# Substitutions in a minibinder designed against BrxF

Target, the BREX-3 system P-loop-containing protein BrxF from Clostridium (possibly a single domain): MTDAVAAAKSKRNKLIIVNTKKVAFEKAIAAIGLDCINLNLLLSEKLLEIPVSKRSRSVDSFIKDLIKSNNMNTLALSNYELLFLPELKQDPMRLFEDLSKERVILIVWEGRYENNSLYYAEPWHREYREYKDLDAIIVQGNI

Starting 74-residue minibinder: GVRVKEVLGYIVLYSEDDEEVADRLLEKVEKLIEEGLPRSLSDVYVLSEDDVEFFVFDKEKNLPAIFAFNPEDQ

Structure prediction before any mutation:
């Protein structure tokens, strides 16, 4: 974990994707003195205040403002599955790439990572996504 | 604002604007928890403007289940 953070600081996109279970990720993040930001909770609270028809235009700016208001040099994000909801029309991994230009962003990825590609959900799910060759540091296994 | 309630160890979020149907909403949440909450976003209903929306989280705040409740369906 610490080596990946140091390596990311020299990159244009400082995104680190940790392919592991959420519980293990949260333990590792706490061990280096970071808190995980719970995006699902914060998003659900925000979405309840916005008419359904206006949500897709509101989410990007809300997330960006939330992250920019945090002054930590390194942020850990977890529980972001709501961003994959098709009705929101977001591209979560592109959003995280953009956010990682200014600071190190760590995310947990519980999905598949095969052939340098990240897979979210299954092909028959409406939220299914594939991301090939992301500009990110991938960490697998025990962390 | 948002109302926060606890039902059977789960956290339920809904809009203050929907307080007049809150009792029916919470009864529906209890039934959904007993039947088993969905595990993927594909199981979440597509919402319309007339639906009353609520989110259900376990206490670890994992994936929220998004539900819709039409108050006219009684």
């Amino acid at each position: 974990m610490t080596d990946a953070v140091a390596a990311a600081k020299s990159k244009r996109n400082k995104l680190i994707i940790v392919n592991t279970k959420k519980v293990a990720f949260e333990k590792a993040i706490a061990a280096i003195g970071l808190d995980c930001i719970n995006l699902n909770l914060l998003l659900s609270e925000k979405l309840l205040e916005i008419p359904v028809s206006k949500r897709s235009r509101s989410v990007d700016s809300f997330i960006k403002d939330l992250i920019k208001s945090n002054n930590m040099n390194t942020l850990a994000l977890s529980n972001y599955e709501l961003l994959f909801l098709p009705e929101l029309k977001q591209d979560p991994m592109r959003l995280f790439e953009d956010l990682s230009k200014e600071r190190v962003i760590l995310i947990v990825w519980e999905g598949r990572y095969e052939n340098n590609s990240l897979y979210y959900a299954e092909p028959w799910h409406r939220e299914y996504r594939e991301y090939k060759d992301l500009d990110a540091i991938i960490v697998q296994g025990n962390i | 604002g948002v109302r926060v309630k606890e039902v059977l160890g789960y956290i339920v979020l809904y809009s203050e604007d929907d307080e007049e149907v809150a009792d029916r909403l919470l009864e529906k949440v209890e039934k959904l928890i007993e039947e088993g909450l969905p595990r993927s976003l594909s199981d979440v209903y597509v919402l319309s403007e007339d639906d009353v929306e609520f989110f259900v989280f376990d206490k670890e705040k994992n994936l929220p289940a998004i539900f819709a409740f039409n108050p006219e369906d009684q």

The site centred on a helical stretch of the target containing N40, L41, S44, E45, L47 and L48, and extended to V52, R55, E81, L82, L85 and the loop around E127. The binder met it with its third and fourth strands and several loops. All structures and outcomes here were computed by structure prediction, and none was measured experimentally.

Substitutions always refer to the binder. Each variant was built on and compared with the baseline, the best design up to that point.

## 1. E49->Q/F55->L

E49->Q/F55->L was a much poorer predicted binder, and the model could not place it reliably. Binder F55, on the third strand, had rested against target S44 and L47, while loop residue E49 only grazed target S53. Leucine is hydrophobic but lacks a broad ring, so it may have covered this surface less well, although the lost charge could also have contributed.

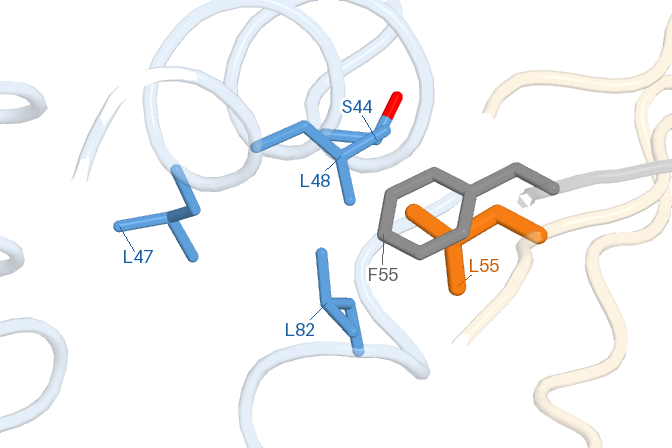
F55->L near target S44, L47, L48 and L82, with the old side chain gray, the new one orange and target residues blue. Here and below, any dashes link polar atoms that lie close in one sampled model; the text goes by what most predictions agree on, which may be fewer bonds.

## 2. S42->D/F57->Y

Predicted binding fell sharply with S42->D/F57->Y, and no dependable complex emerged. Binder loop residue S42 had hydrogen-bonded to target E127 and the backbone of R126; aspartate there would probably repel E127. On the third strand, binder F57 had lain against target N40, L41 and S44, where an added hydroxyl might be hard to accommodate.

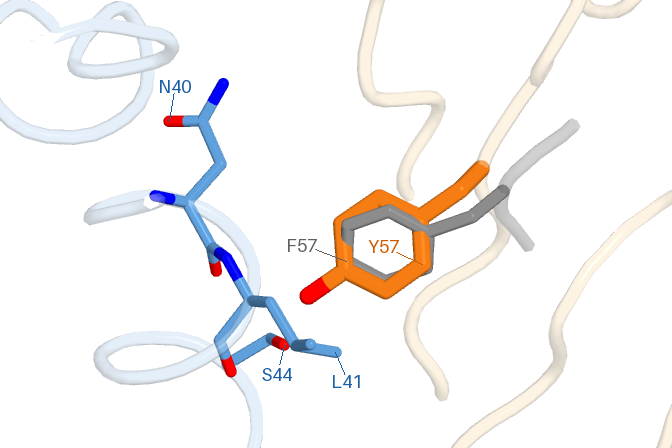
F57->Y, superposed on the baseline pose, with target N40, L41 and S44.

## 3. E30->R/R39->K

With E30->R/R39->K, predicted binding was improved. Neither position, in the binder's first helix and a loop respectively, touched the target consistently before or after. The net charge became more positive, but the contacts did not explain the gain. This variant became the baseline.

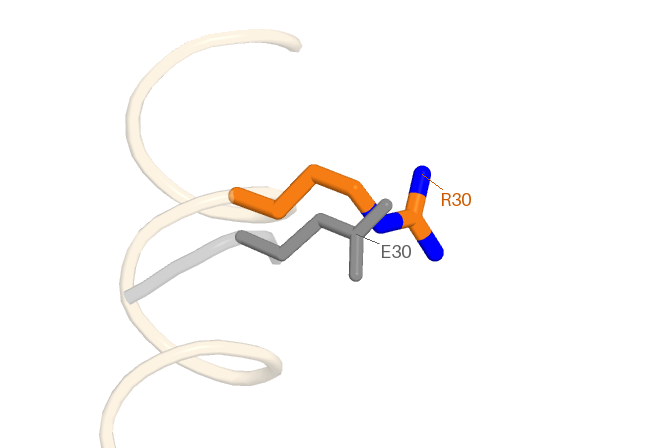
E30->R, with no target residue close enough to be drawn.

## 4. L13->F/F57->V/L63->W

L13->F/F57->V/L63->W greatly reduced predicted binding and left the binder's position uncertain. Binder L13, on the second strand, had skimmed target L41, S44, E45 and L48, and loop residue L63 had leaned on target E81. Larger rings may have crowded these places, while valine at 57 removed the ring that had covered target N40, L41 and S44.

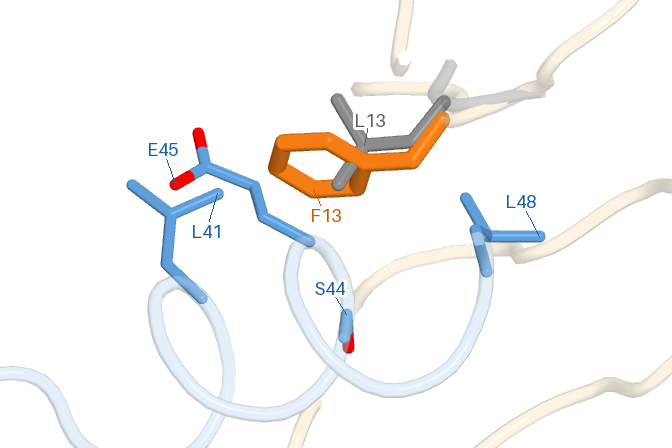
L13->F, overlaid on the baseline pose, beside target L41, S44, E45 and L48.

## 5. L41->P/F69->I/Q74->N

The L41->P/F69->I/Q74->N variant was a far poorer predicted binder, with no trustworthy docking. Binder L41, in a loop, had contacted target F84, L85 and E127 and made a backbone hydrogen bond to E127. Proline restricts the backbone and has no amide hydrogen to donate, making it the likeliest cause, since binder F69 and Q74 had no persistent target contacts.

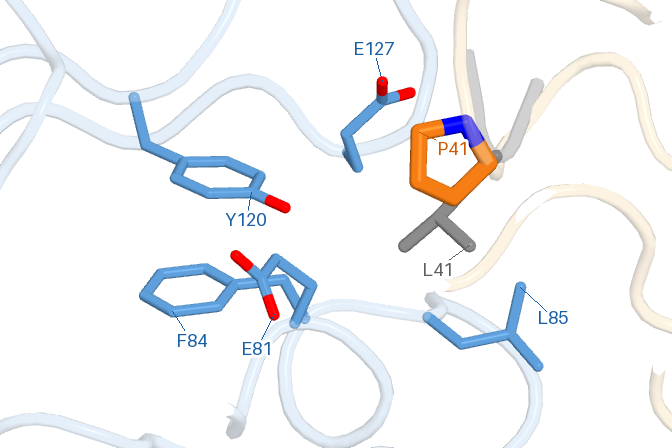
L41->P with target E81, F84, L85, Y120 and E127.

## 6. F55->T/I66->Y

For F55->T/I66->Y, predicted binding was strongly reduced, and the binding mode was unresolved. In the baseline, binder F55 covered target S44, L47 and L48, and I66, on the fourth strand, met target L82 and L85. A small, polar threonine would leave leucines uncovered, and tyrosine may have been too bulky to replace isoleucine.

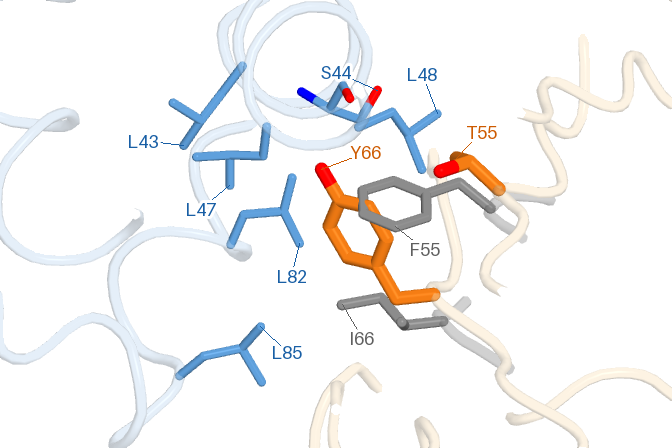
I66->Y and F55->T among target L43, S44, L47, L48, L82 and L85.

## 7. S42->A/F55->L/K61->R

S42->A/F55->L/K61->R was also a much poorer predicted binder that could not be positioned with confidence. Alanine removed the hydroxyl with which binder S42 bonded to the target's E127 loop, and leucine again replaced the ring at 55. Binder K61 had bonded to target K22 through its backbone, which arginine retains, so the first two substitutions were the stronger suspects.

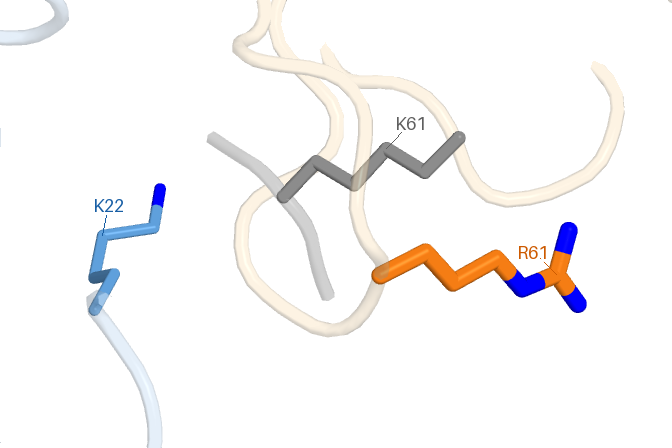
K61->R, superposed on the baseline pose, near target K22.

## 8. L13->Y/E53->D

A large loss of predicted binding followed L13->Y/E53->D, with no reliable arrangement of the two chains. Binder E53, on the third strand, had formed a salt bridge with target R55 and touched L48. Aspartate keeps the charge but may be too short to reach. Tyrosine at binder position 13, like phenylalanine earlier, may have been too large beside the target helix.

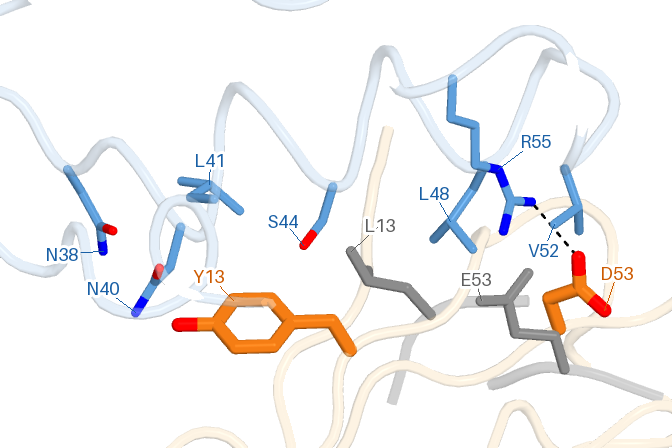
L13->Y and E53->D with target N38, N40, L41, S44, L48, V52 and R55.

## 9. I11->T/L47->P

I11->T/L47->P was a much better predicted binder. Binder L47, in a loop, had only brushed target V52, whereas proline settled against it. Nearby, binder E49 gained contact with V52 and hydrogen bonds to the backbone of target V52 and S53. Binder S42 lost its bond to target R126, K61 its bond to target K22, and I66 its contact with target L82.

Proline may have helped present E49, but an indirect effect of position 11, on the second strand and without lasting target contact, could not be excluded. Both substitutions were carried forward.

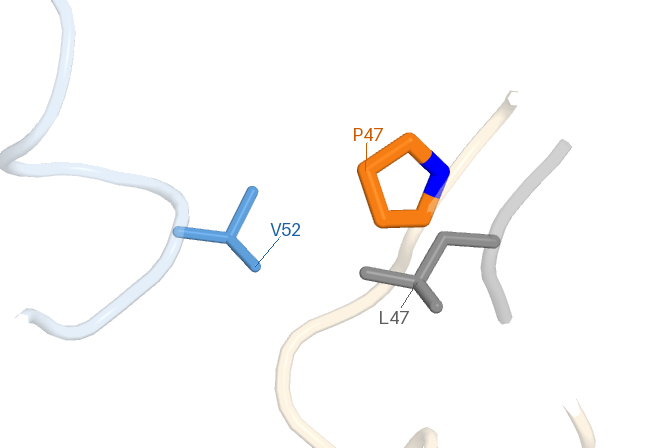
L47->P beside target V52.

## 10. F55->I/E60->K

Predicted binding was markedly reduced by F55->I/E60->K. Binder F55 now spanned target S44, L47, L48 and L82, but isoleucine reached only S44 and L48, suggesting that the ring was needed to bridge the patch. Binder loop residue E60 had made a backbone hydrogen bond to target K22; lysine merely grazed target N79. Binder Y45 also lost target R55 and L85, and new contacts elsewhere did not compensate.

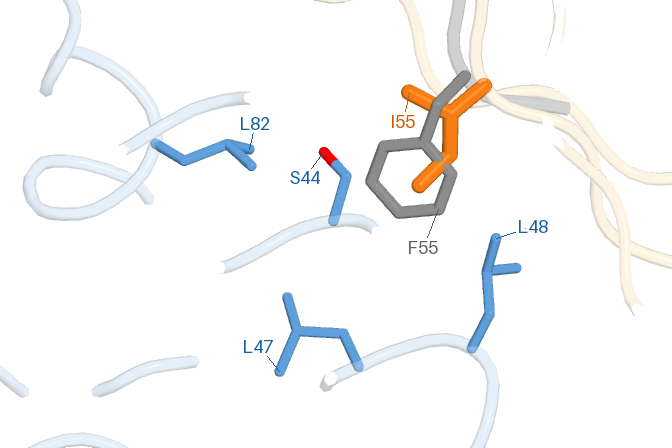
F55->I with target S44, L47, L48 and L82.

## 11. E53->I/F55->Y/N62->F

E53->I/F55->Y/N62->F gave a far poorer predicted binder. Isoleucine at 53 touched target L48 but gave up the salt bridge to R55, and tyrosine at 55 lost target L47. In the binder loop at 62, phenylalanine exchanged a hydrogen bond to target K22 for packing against N38 and N79 and a backbone bond to N40. The binder shifted, and its S40 and Y45 lost hydrogen bonds to target E127 and R55, respectively. The added hydrophobic contact apparently could not replace these polar anchors.

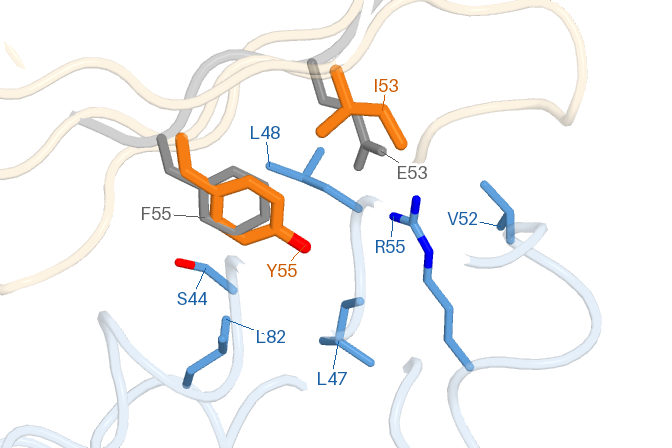
F55->Y and E53->I with target S44, L47, L48, V52, R55 and L82.

## 12. L41->M/E53->K/N62->E

With L41->M/E53->K/N62->E, predicted binding dropped steeply and no credible complex was obtained. Lysine at 53 put a positive charge where the binder had paired with target R55, a probable source of repulsion. Binder L41 had contacted target L85, and N62 had hydrogen-bonded to target K22. Methionine and glutamate could in principle do likewise, but their effects were not separable.

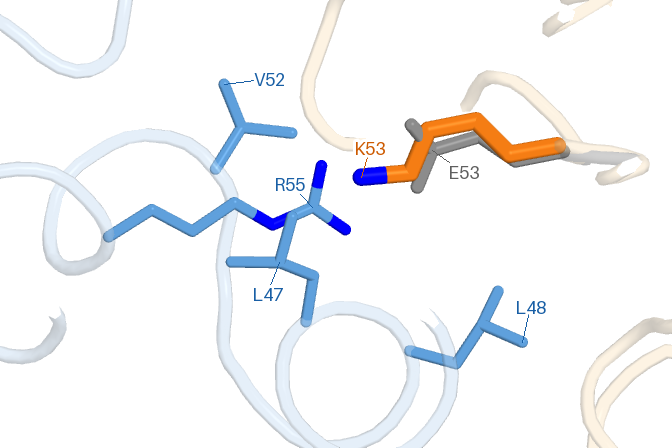
E53->K, overlaid on the baseline pose, near target L47, L48, V52 and R55.

## 13. Y45->T/E49->Q

The Y45->T/E49->Q variant was a much poorer predicted binder. Binder Y45 had hydrogen-bonded to target R55 and lain against L85. Binder E49 had touched target P51 and V52 and bonded to S53 and the backbone of V52 and S53. Neither replacement in this loop kept a stable contact. Threonine was probably too short, and a neutral amide is a weaker acceptor than a carboxylate for backbone NH groups.

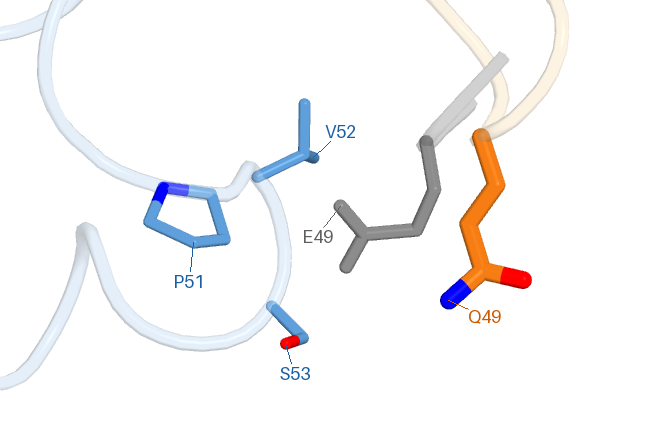
E49->Q beside target P51, V52 and S53.

## 14. L41->P/P47->S/E72->D

L41->P/P47->S/E72->D reduced predicted binding by a wide margin. Proline at 41 lost the contact with target L85 and only skimmed E127, while serine at 47 made just marginal contact with target V52. Both loop positions thus gave up nonpolar packing, a plausible reason for the decline. Binder position 72 had no regular target contact with either residue.

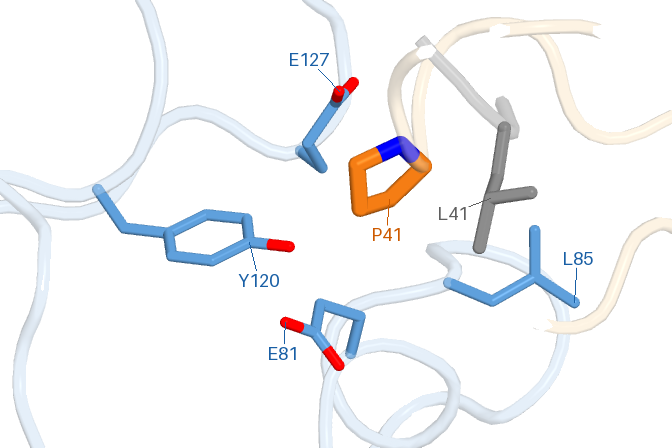
L41->P near target E81, L85, Y120 and E127.

## 15. L13->K/V44->G/P64->V

L13->K/V44->G/P64->V was a better predicted binder. Where binder L13 had only skimmed the target helix, lysine formed a salt bridge with target E45. Its flexible, charged side chain probably suited this spot better than leucine or the aromatic rings tried earlier. Binder S15 and K61 gained contacts with target L48 and L41, respectively, while F57 lost target S44.

Binder positions 44 and 64 had no sustained target contact before or after, but could have altered the backbone, so lysine could not be given sole credit. All three substitutions entered the baseline.

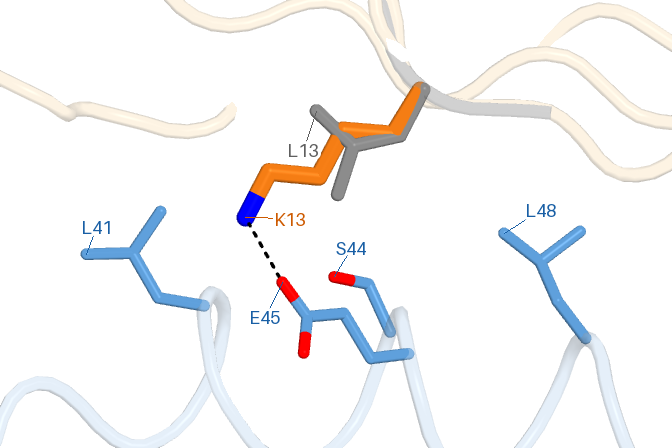
L13->K with target L41, S44, E45 and L48.

## 16. V21->I/P47->L

Predicted binding was essentially unchanged by V21->I/P47->L. Position 21, in the binder's first helix, stayed clear of the interface, and leucine at 47 rested on target V52 as proline had. Small gains and losses elsewhere appeared to cancel. Proline therefore seemed dispensable in this background, provided a nonpolar side chain met V52. The baseline was retained.

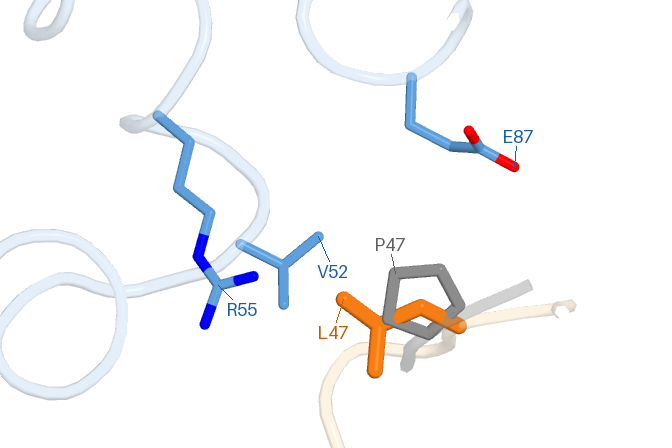
P47->L with target V52, R55 and E87.

## Final design and preferences of the site

The best design was variant 15, which carried I11->T/L13->K/E30->R/R39->K/V44->G/L47->P/P64->V. It was a far better predicted binder than the start, with a confidently modelled interface.

Final sequence: GVRVKEVLGYTVKYSEDDEEVADRLLEKVRKLIEEGLPKSLSDGYVPSEDDVEFFVFDKEKNLVAIFAFNPEDQ

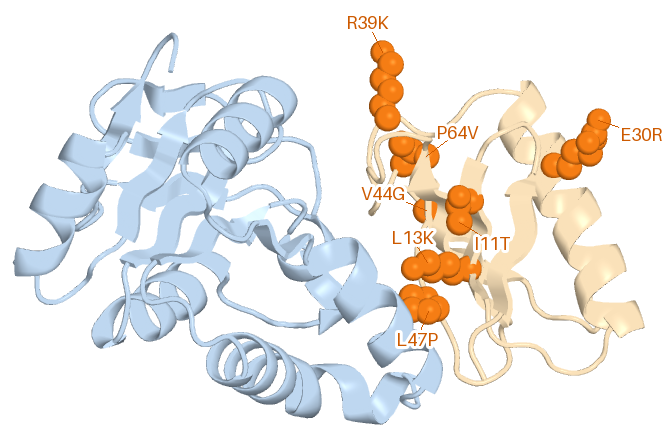
The final complex, with the target pale blue, the binder pale orange and side chains that differ from the start as orange spheres.

Because every variant combined substitutions, preferences at single positions remain inferences. The predictions favored a hydrophobic centre, with binder F55 spanning target S44, L47, L48 and L82, and binder F57 and L63 covering target N40, L41 and L82 between them. At the edges, they favored proline or leucine at binder position 47 against target V52, and tyrosine at 45 against target L85.

Around this centre, the predictions favored matched polar groups: binder E53 with target R55, binder K13 with target E45, the binder E49 carboxylate at target V52 and S53, the binder S40 and S42 hydroxyls at target E127, and binder N62 at target K22.

Changes to avoid, each seen only in much poorer predicted binders, were replacing binder F55 or F57, shortening, neutralizing or reversing E53, neutralizing E49, removing the S42 hydroxyl, and placing proline at 41 or an aromatic ring at 13.